# Fitting a nanobody to a DNA alkylation repair protein

The surface this nanobody covers is a mostly helical face of a DNA alkylation repair protein from Bacillota, where hydrophobic side chains lie among polar and charged ones. None of these binders has been made or assayed, so every structure and outcome is a prediction.

Target sequence: MDKYNKMRILFEQYSNSEKAREMSKYMRNMFKFYGIPTPIRKSLYKDFLKEEKQSKQVDWNFLNQCFQDEHREFQYLVYDYLIKLNKFLSYEDISKIENYIRNKQWWDTIDFFDQELEPLG

Starting nanobody: QVQLQESGGGLVQAGGSLRLSCAASGSSISGYIMGWYRQAPGKLRELVAAIPPDGYTDYADSVKGRFTISRDNAKNTVYLQMNSLKAEDTAVYYCNALRLLSSGLLDYWGQGTQVTVSS

This is the structural model for those sequences.
């Protein structure tokens, strides 16, 4: 089972339909949610991100699968992943991140382009 | 491998209290997100409470304010204090230990303990 499907199983186990409905309504029904509060969501993948950072490279296939998922928690994961592994981003990767922004995930992710792409360590 | 054993279930009158325990063996639970789930006959299993290693607790709306999850990593045990019990709390309660690594998903379940709340 690939990394995306393992993460999806994790998010499904911690989903809360009432919180998902409330989160979706707050965002004017533009996004679906699993309904996982942010502290729980970040804790769910903390060790995973630490191990991903130890590989010293970004897994773009995994990020693309996450980004295509309709639930907003996966877009937050893509953001958190790129922040965690920012040292391993190159200038050539900017176009991949611009593609994420152009797919209308814009109010939570617009500042990522300005904050994390320059300077990259 | 983590093995999980629930205890503390039983029959209780509405308005009463029970404390469930989940004793873990085989490995430390300190790196795991621990959870209590429940399943009533003919219903899907639902998350009741969760406690990650960092100690932040989360609850289903139906139990918030009445149930408290806690963990004692030194005793390798997780608890669910259930107060102000209602008939709709009747279910089998399961303990779960979950940890996602880049290399794999570690997902362990106990066999469950029955909680029955009489009117």

Residues are numbered sequentially along each chain, not by an antibody scheme. At the start, the binder's CDR3 loop lies across target M7, L10 and F48 and the acidic D47, E51 and E52. CDR2 covers target P39 and I40 and reaches K19, while all three loops and the framework meet around target Y14. Each mutant is built on the running best and compared with it.

## CDR3 beside target Q13

Q: What does N96S, at the base of CDR3, do to the starting design?

A: The mutant ranks worse and is dropped. Binder N96 only grazes target Q13, and the serine version cannot be placed reliably, so the contacts offer no explanation.

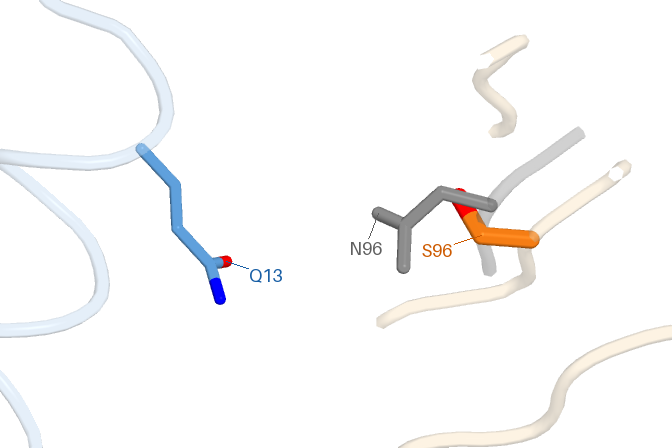
N96S beside target Q13, with the old side chain in gray, the new one in orange and the target in blue. These views use one predicted model apiece and draw its polar contacts as dashes; the description keeps to bonds found in a majority of the models.

Q: How does D107N, at the other end of CDR3, fare?

A: It is predicted to stabilize the complex greatly and becomes the running best. The aspartate hardly reaches target Q13, whereas the asparagine hydrogen-bonds to it. A neutral amide can both donate and accept hydrogen bonds and costs less to remove from water, which probably suits this glutamine.

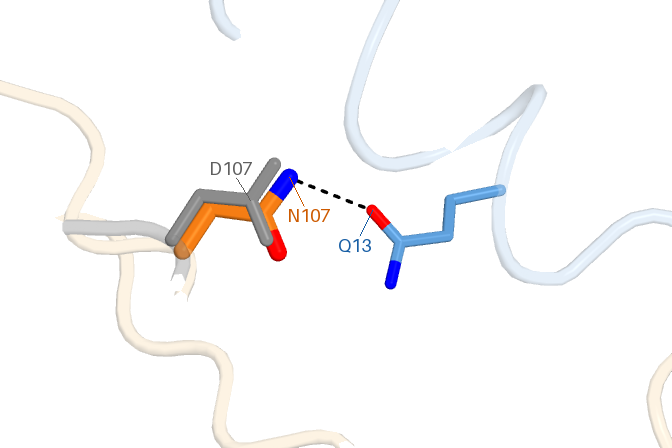
D107N with target Q13.

## CDR3 along the acidic patch

Q: What happens when L101D puts a charge in the middle of CDR3?

A: The substitution is computed to be unfavorable, so leucine stays. It rests against target E51, where aspartate sets one negative charge beside another. Binder L105 gains contact with target L10, but the hydrogen bonds from binder L100 to target F48 and binder S102 to target E52 disappear. Repulsion may be shifting the loop.

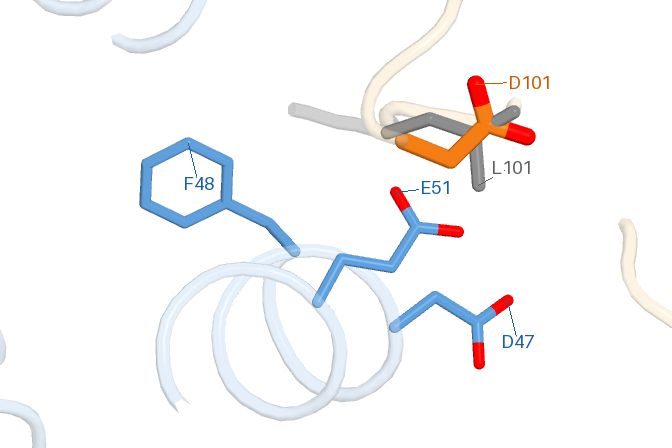
L101D with target D47, F48 and E51.

Q: And when R99S takes a charge out of the same loop?

A: This mutant ranks worse and is set aside. Binder R99 forms a salt bridge with target D47, which the short, neutral serine scarcely reaches. Losing that charge pair is the likely cost.

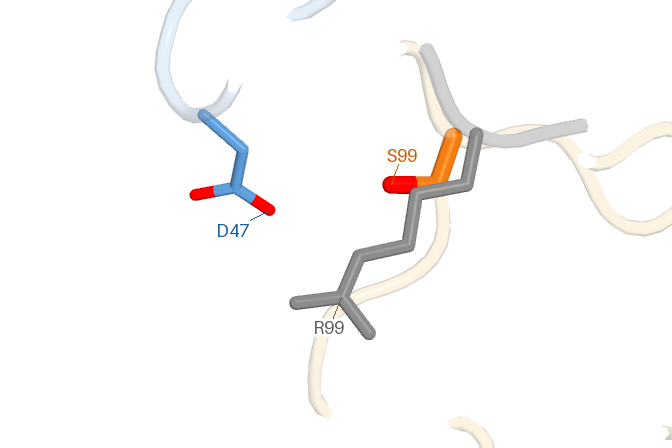
R99S with target D47.

## CDR2 over target I40

Q: What is the effect of P52M in CDR2?

A: It is computed to be favorable and joins D107N in the running best. Both residues lie against target I40 and S43, and binder I33 loses a contact with S43. The flexible methionine may fit this surface more closely, though the contacts alone do not explain the gain.

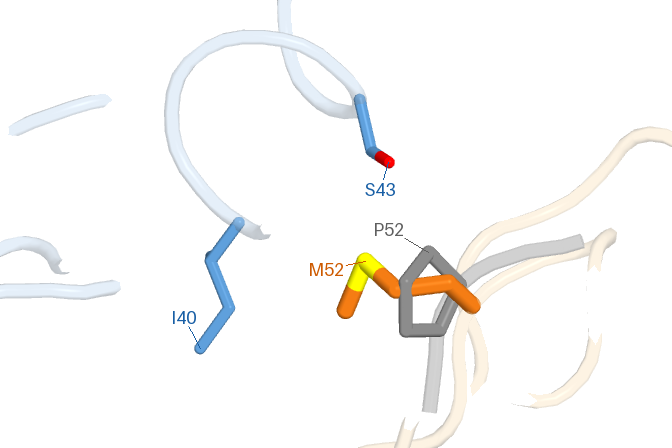
P52M with target I40 and S43.

Q: How does Y56H, an exchange of rings in CDR2, turn out?

A: It is predicted to destabilize the complex severely, and tyrosine is kept. Binder Y56 covers target P39 and I40, while histidine only brushes P39. The smaller, more polar ring seems a poor cover for this hydrophobic pair.

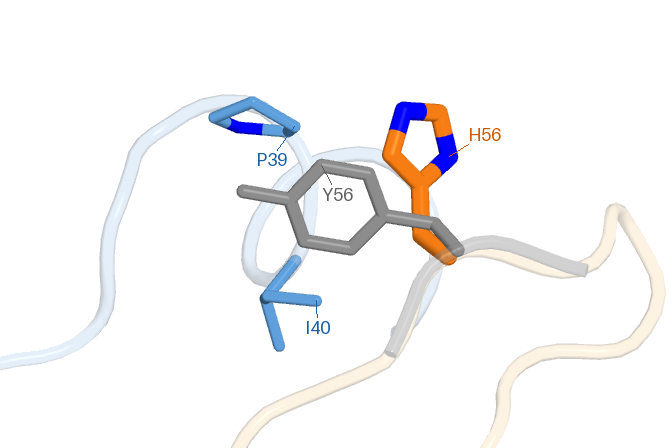
Y56H with target P39 and I40.

## CDR3 around target L10 and F48

Q: What comes of shortening a CDR3 side chain with L98V?

A: The mutant ranks better and is carried forward. Valine keeps leucine's contacts with target L10 and Y14 and gives up Q13, while binder L105 settles onto target L10. A more compact hydrophobic residue may let the loop sit closer to the helix.

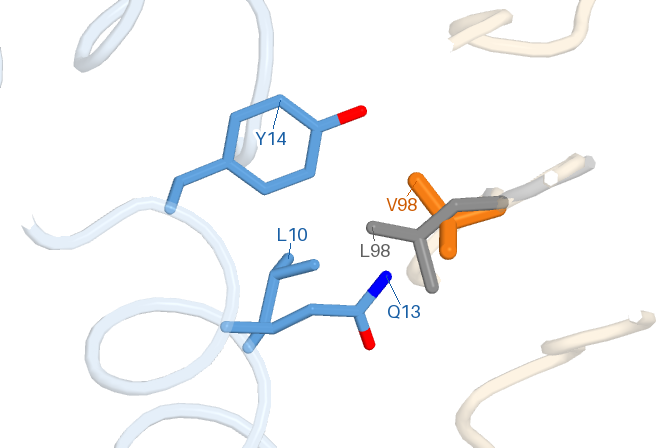
L98V with target L10, Q13 and Y14.

Q: What about L100T, two residues along?

A: This substitution is computed to be strongly unfavorable and is discarded. Binder L100 nestles among target M7, L10 and F48. Threonine keeps the backbone hydrogen bond with F48 and adds a bond to the backbone of target L44, but loses M7. Binder V98 also leaves target Y14, and binder L105 leaves target I9. The new polar bond apparently cannot replace the hydrophobic packing.

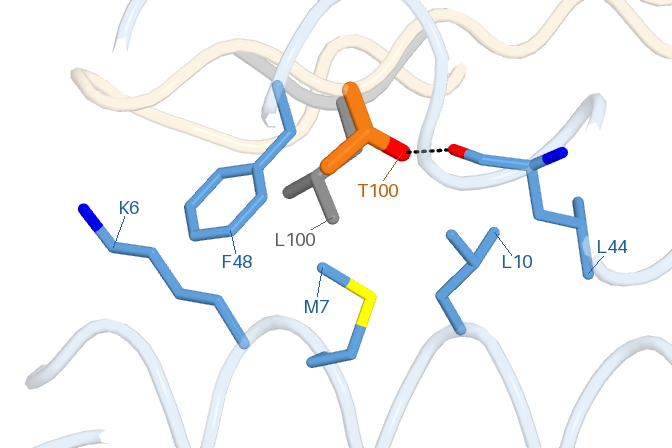
L100T with target K6, M7, L10, L44 and F48.

Q: How does CDR3 respond to L100P+S102G?

A: The pair ranks far worse, and neither substitution is kept. Proline touches target L10 and L44 and retains the backbone bond with F48, but no longer packs against M7 or F48. Glycine keeps serine's backbone bond to target E51 and loses its bond to E52.

Although binder S103 gains hydrogen bonds to target E51, binder V98 parts from target L10 and Y14, and binder L47 from Y14. The threonine result makes the loss of leucine a plausible cause, but the two substitutions cannot be separated here.

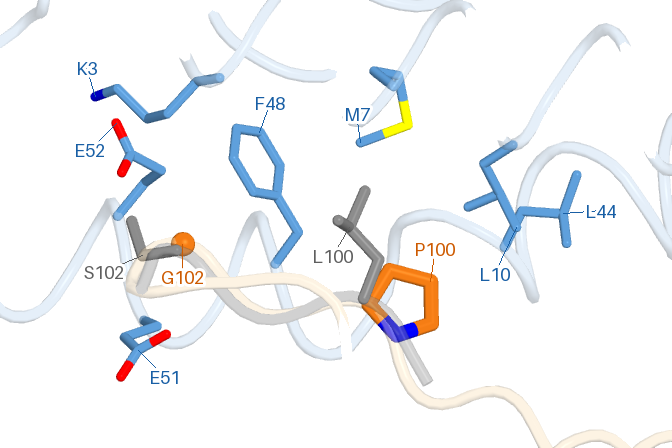
L100P+S102G with target M7, L10, L44, F48, E51 and E52.

## CDR2 at target K19

Q: Does lengthening an acidic CDR2 side chain with D58E matter?

A: It is computed to be neutral, so aspartate remains. Either acid forms a salt bridge with target K19 and leans on I40, which suggests that the flexible lysine accommodates both lengths. Binder D61 is no longer close to the like-charged target E22, with no evident net benefit.

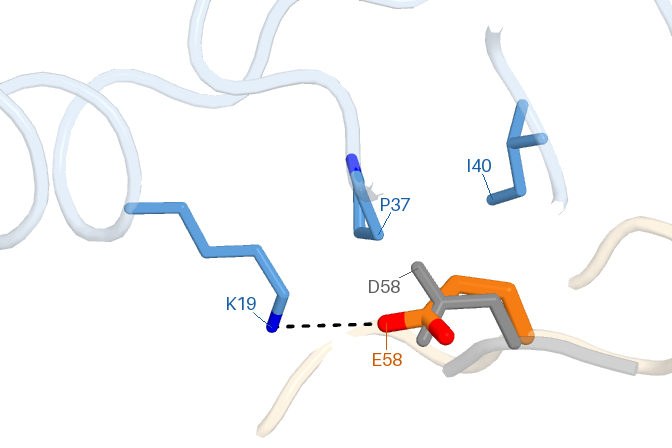
D58E with target K19, P37 and I40.

## CDR1 and the tip of CDR3

Q: What does I33V+L101G, trimming both CDR1 and CDR3, do?

A: Together they are predicted to destabilize the complex, and the running best stands. Valine preserves isoleucine's contacts with target Y14 and L44. Glycine gives up leucine's packing against target E51, only skimming it and F48, while binder R99 gains packing on target D47 and a salt bridge with E51. Lost packing or a looser loop at the glycine could be responsible, though neither substitution is tried alone.

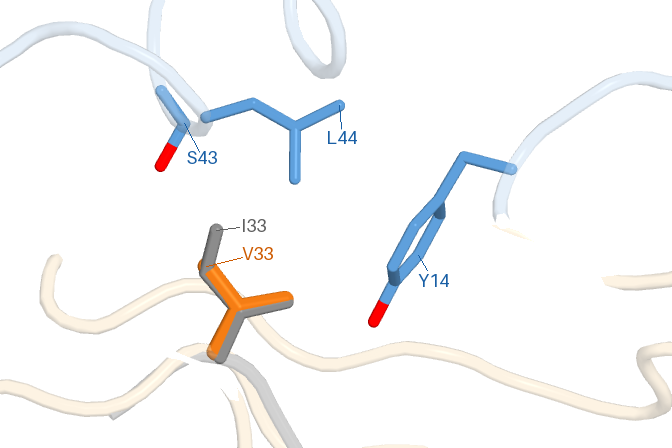
I33V with target Y14, S43 and L44.

Q: And I33A+G104A, in the same two loops?

A: This mutant ranks better, and both substitutions enter the running best. Binder A33 largely withdraws from target Y14 and L44, and position 104 stays at the fringe of target K6. Binder M52 now reaches target Y14, perhaps using the vacated room, and alanine may stiffen CDR3 relative to glycine. The credit belongs to the pair.

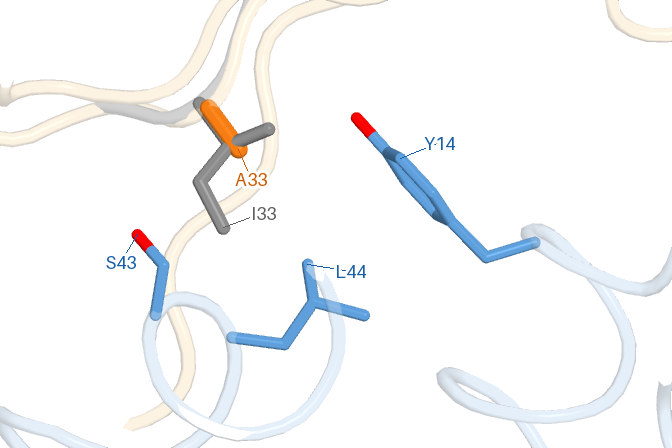
I33A with target Y14, S43 and L44.

## The rim of the interface

Q: What follows from enlarging the CDR2 ring with Y56W?

A: The mutant ranks about the same, so tyrosine stays. Tryptophan holds target P39 but loses I40. Meanwhile binder M52 reaches target L44, binder D54 hydrogen-bonds to target S43, and binder D58 meets target P37. Those gains may offset the loss, and comparison with histidine suggests that covering P39 with a large ring matters.

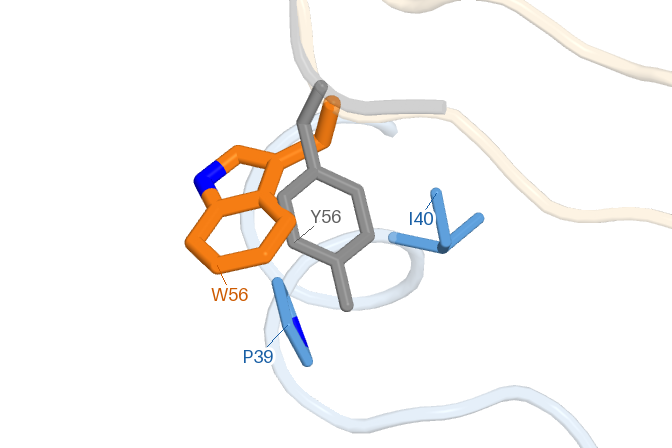
Y56W with target P39 and I40.

Q: What if Y59S removes a ring at the end of CDR2?

A: Predicted stability is essentially unchanged, and the substitution is not adopted. Both residues have only marginal contact with target K19, so there is probably little to lose. Binder K64 comes near that like-charged lysine without a clear penalty.

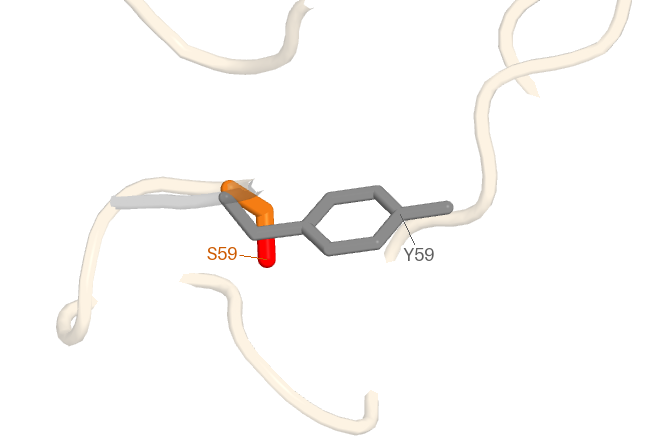
Y59S, with no target residue near enough to be drawn.

Q: How does S102R fare at the tip of CDR3?

A: It is computed to be neither favorable nor unfavorable, and serine is retained. Arginine keeps the backbone bond to target E51, replaces the hydrogen bond to E52 with a salt bridge, and lies against both glutamates instead of F48. It also approaches target K3, where repulsion may cancel the gain.

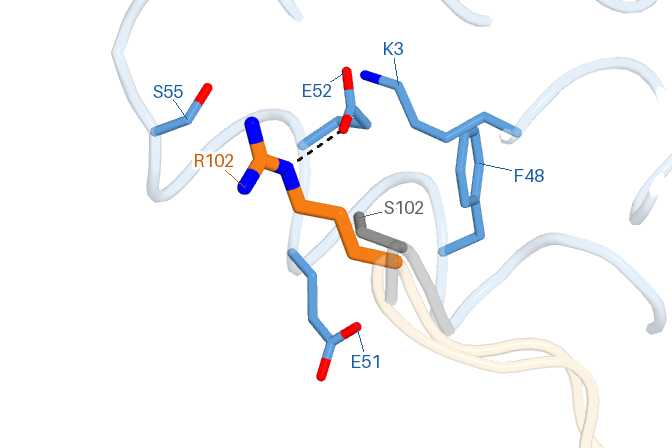
S102R with target K3, F48, E51, E52 and S55.

## The base of CDR2 at target Y14

Q: What does the added bulk of A50I do?

A: The mutant ranks level with the running best, which keeps alanine. Isoleucine maintains the contact with target Y14 and adds I40. Binder M52 gains target L44, binder S102 bonds to the backbone of target F48, and binder D61 moves clear of target E22. However, binder L47 and M52 both lose target Y14, so the bulk seems mainly to redistribute packing.

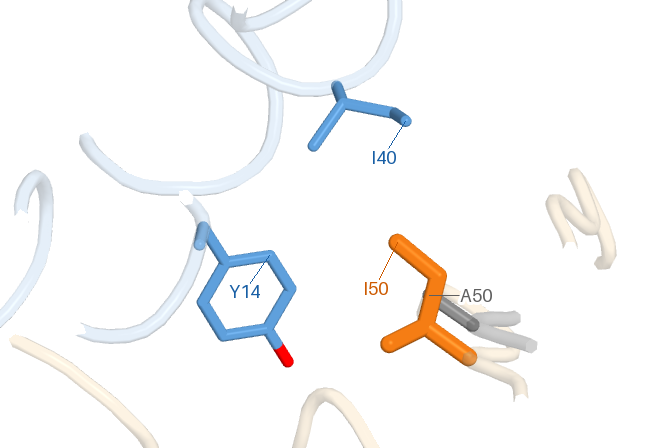
A50I with target Y14 and I40.

## The whole interface

The best design overall is I33A+P52M+L98V+G104A+D107N. It ranks far better than the start, and its interface is predicted with confidence.

Final nanobody: QVQLQESGGGLVQAGGSLRLSCAASGSSISGYAMGWYRQAPGKLRELVAAIMPDGYTDYADSVKGRFTISRDNAKNTVYLQMNSLKAEDTAVYYCNAVRLLSSALLNYWGQGTQVTVSS

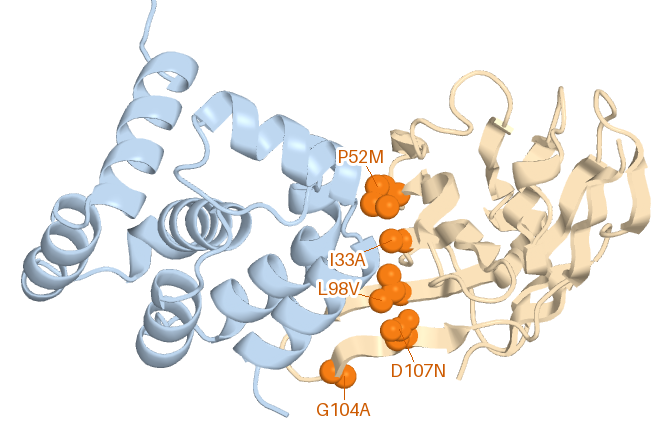
The final complex, with the target in pale blue, the binder in pale orange and the side chains that differ from the start as orange spheres.

The predictions favor a binder that covers this target's hydrophobic patches with well-fitted side chains. In CDR3, that means leucine at 100 against target M7, L10 and F48, and a compact valine at 98 against target L10 and Y14. In CDR2, it means methionine at 52 near target Y14 and I40, and a large aromatic ring at 56 over target P39. Alanines at binder positions 33 and 104 are favored as a pair.

Around that packing, they favor a neutral amide at binder 107 and the original asparagine at 96, both hydrogen-bonded to target Q13 in the final model. Binder 99 does better with arginine facing target D47, binder 101 with leucine against target E51, and binder 58 accepts either acid opposite target K19.

The changes to avoid, by these predictions, are threonine and probably proline at binder 100, histidine at 56, serine at 96 or 99, and a negative charge at 101 beside the target's acidic patch.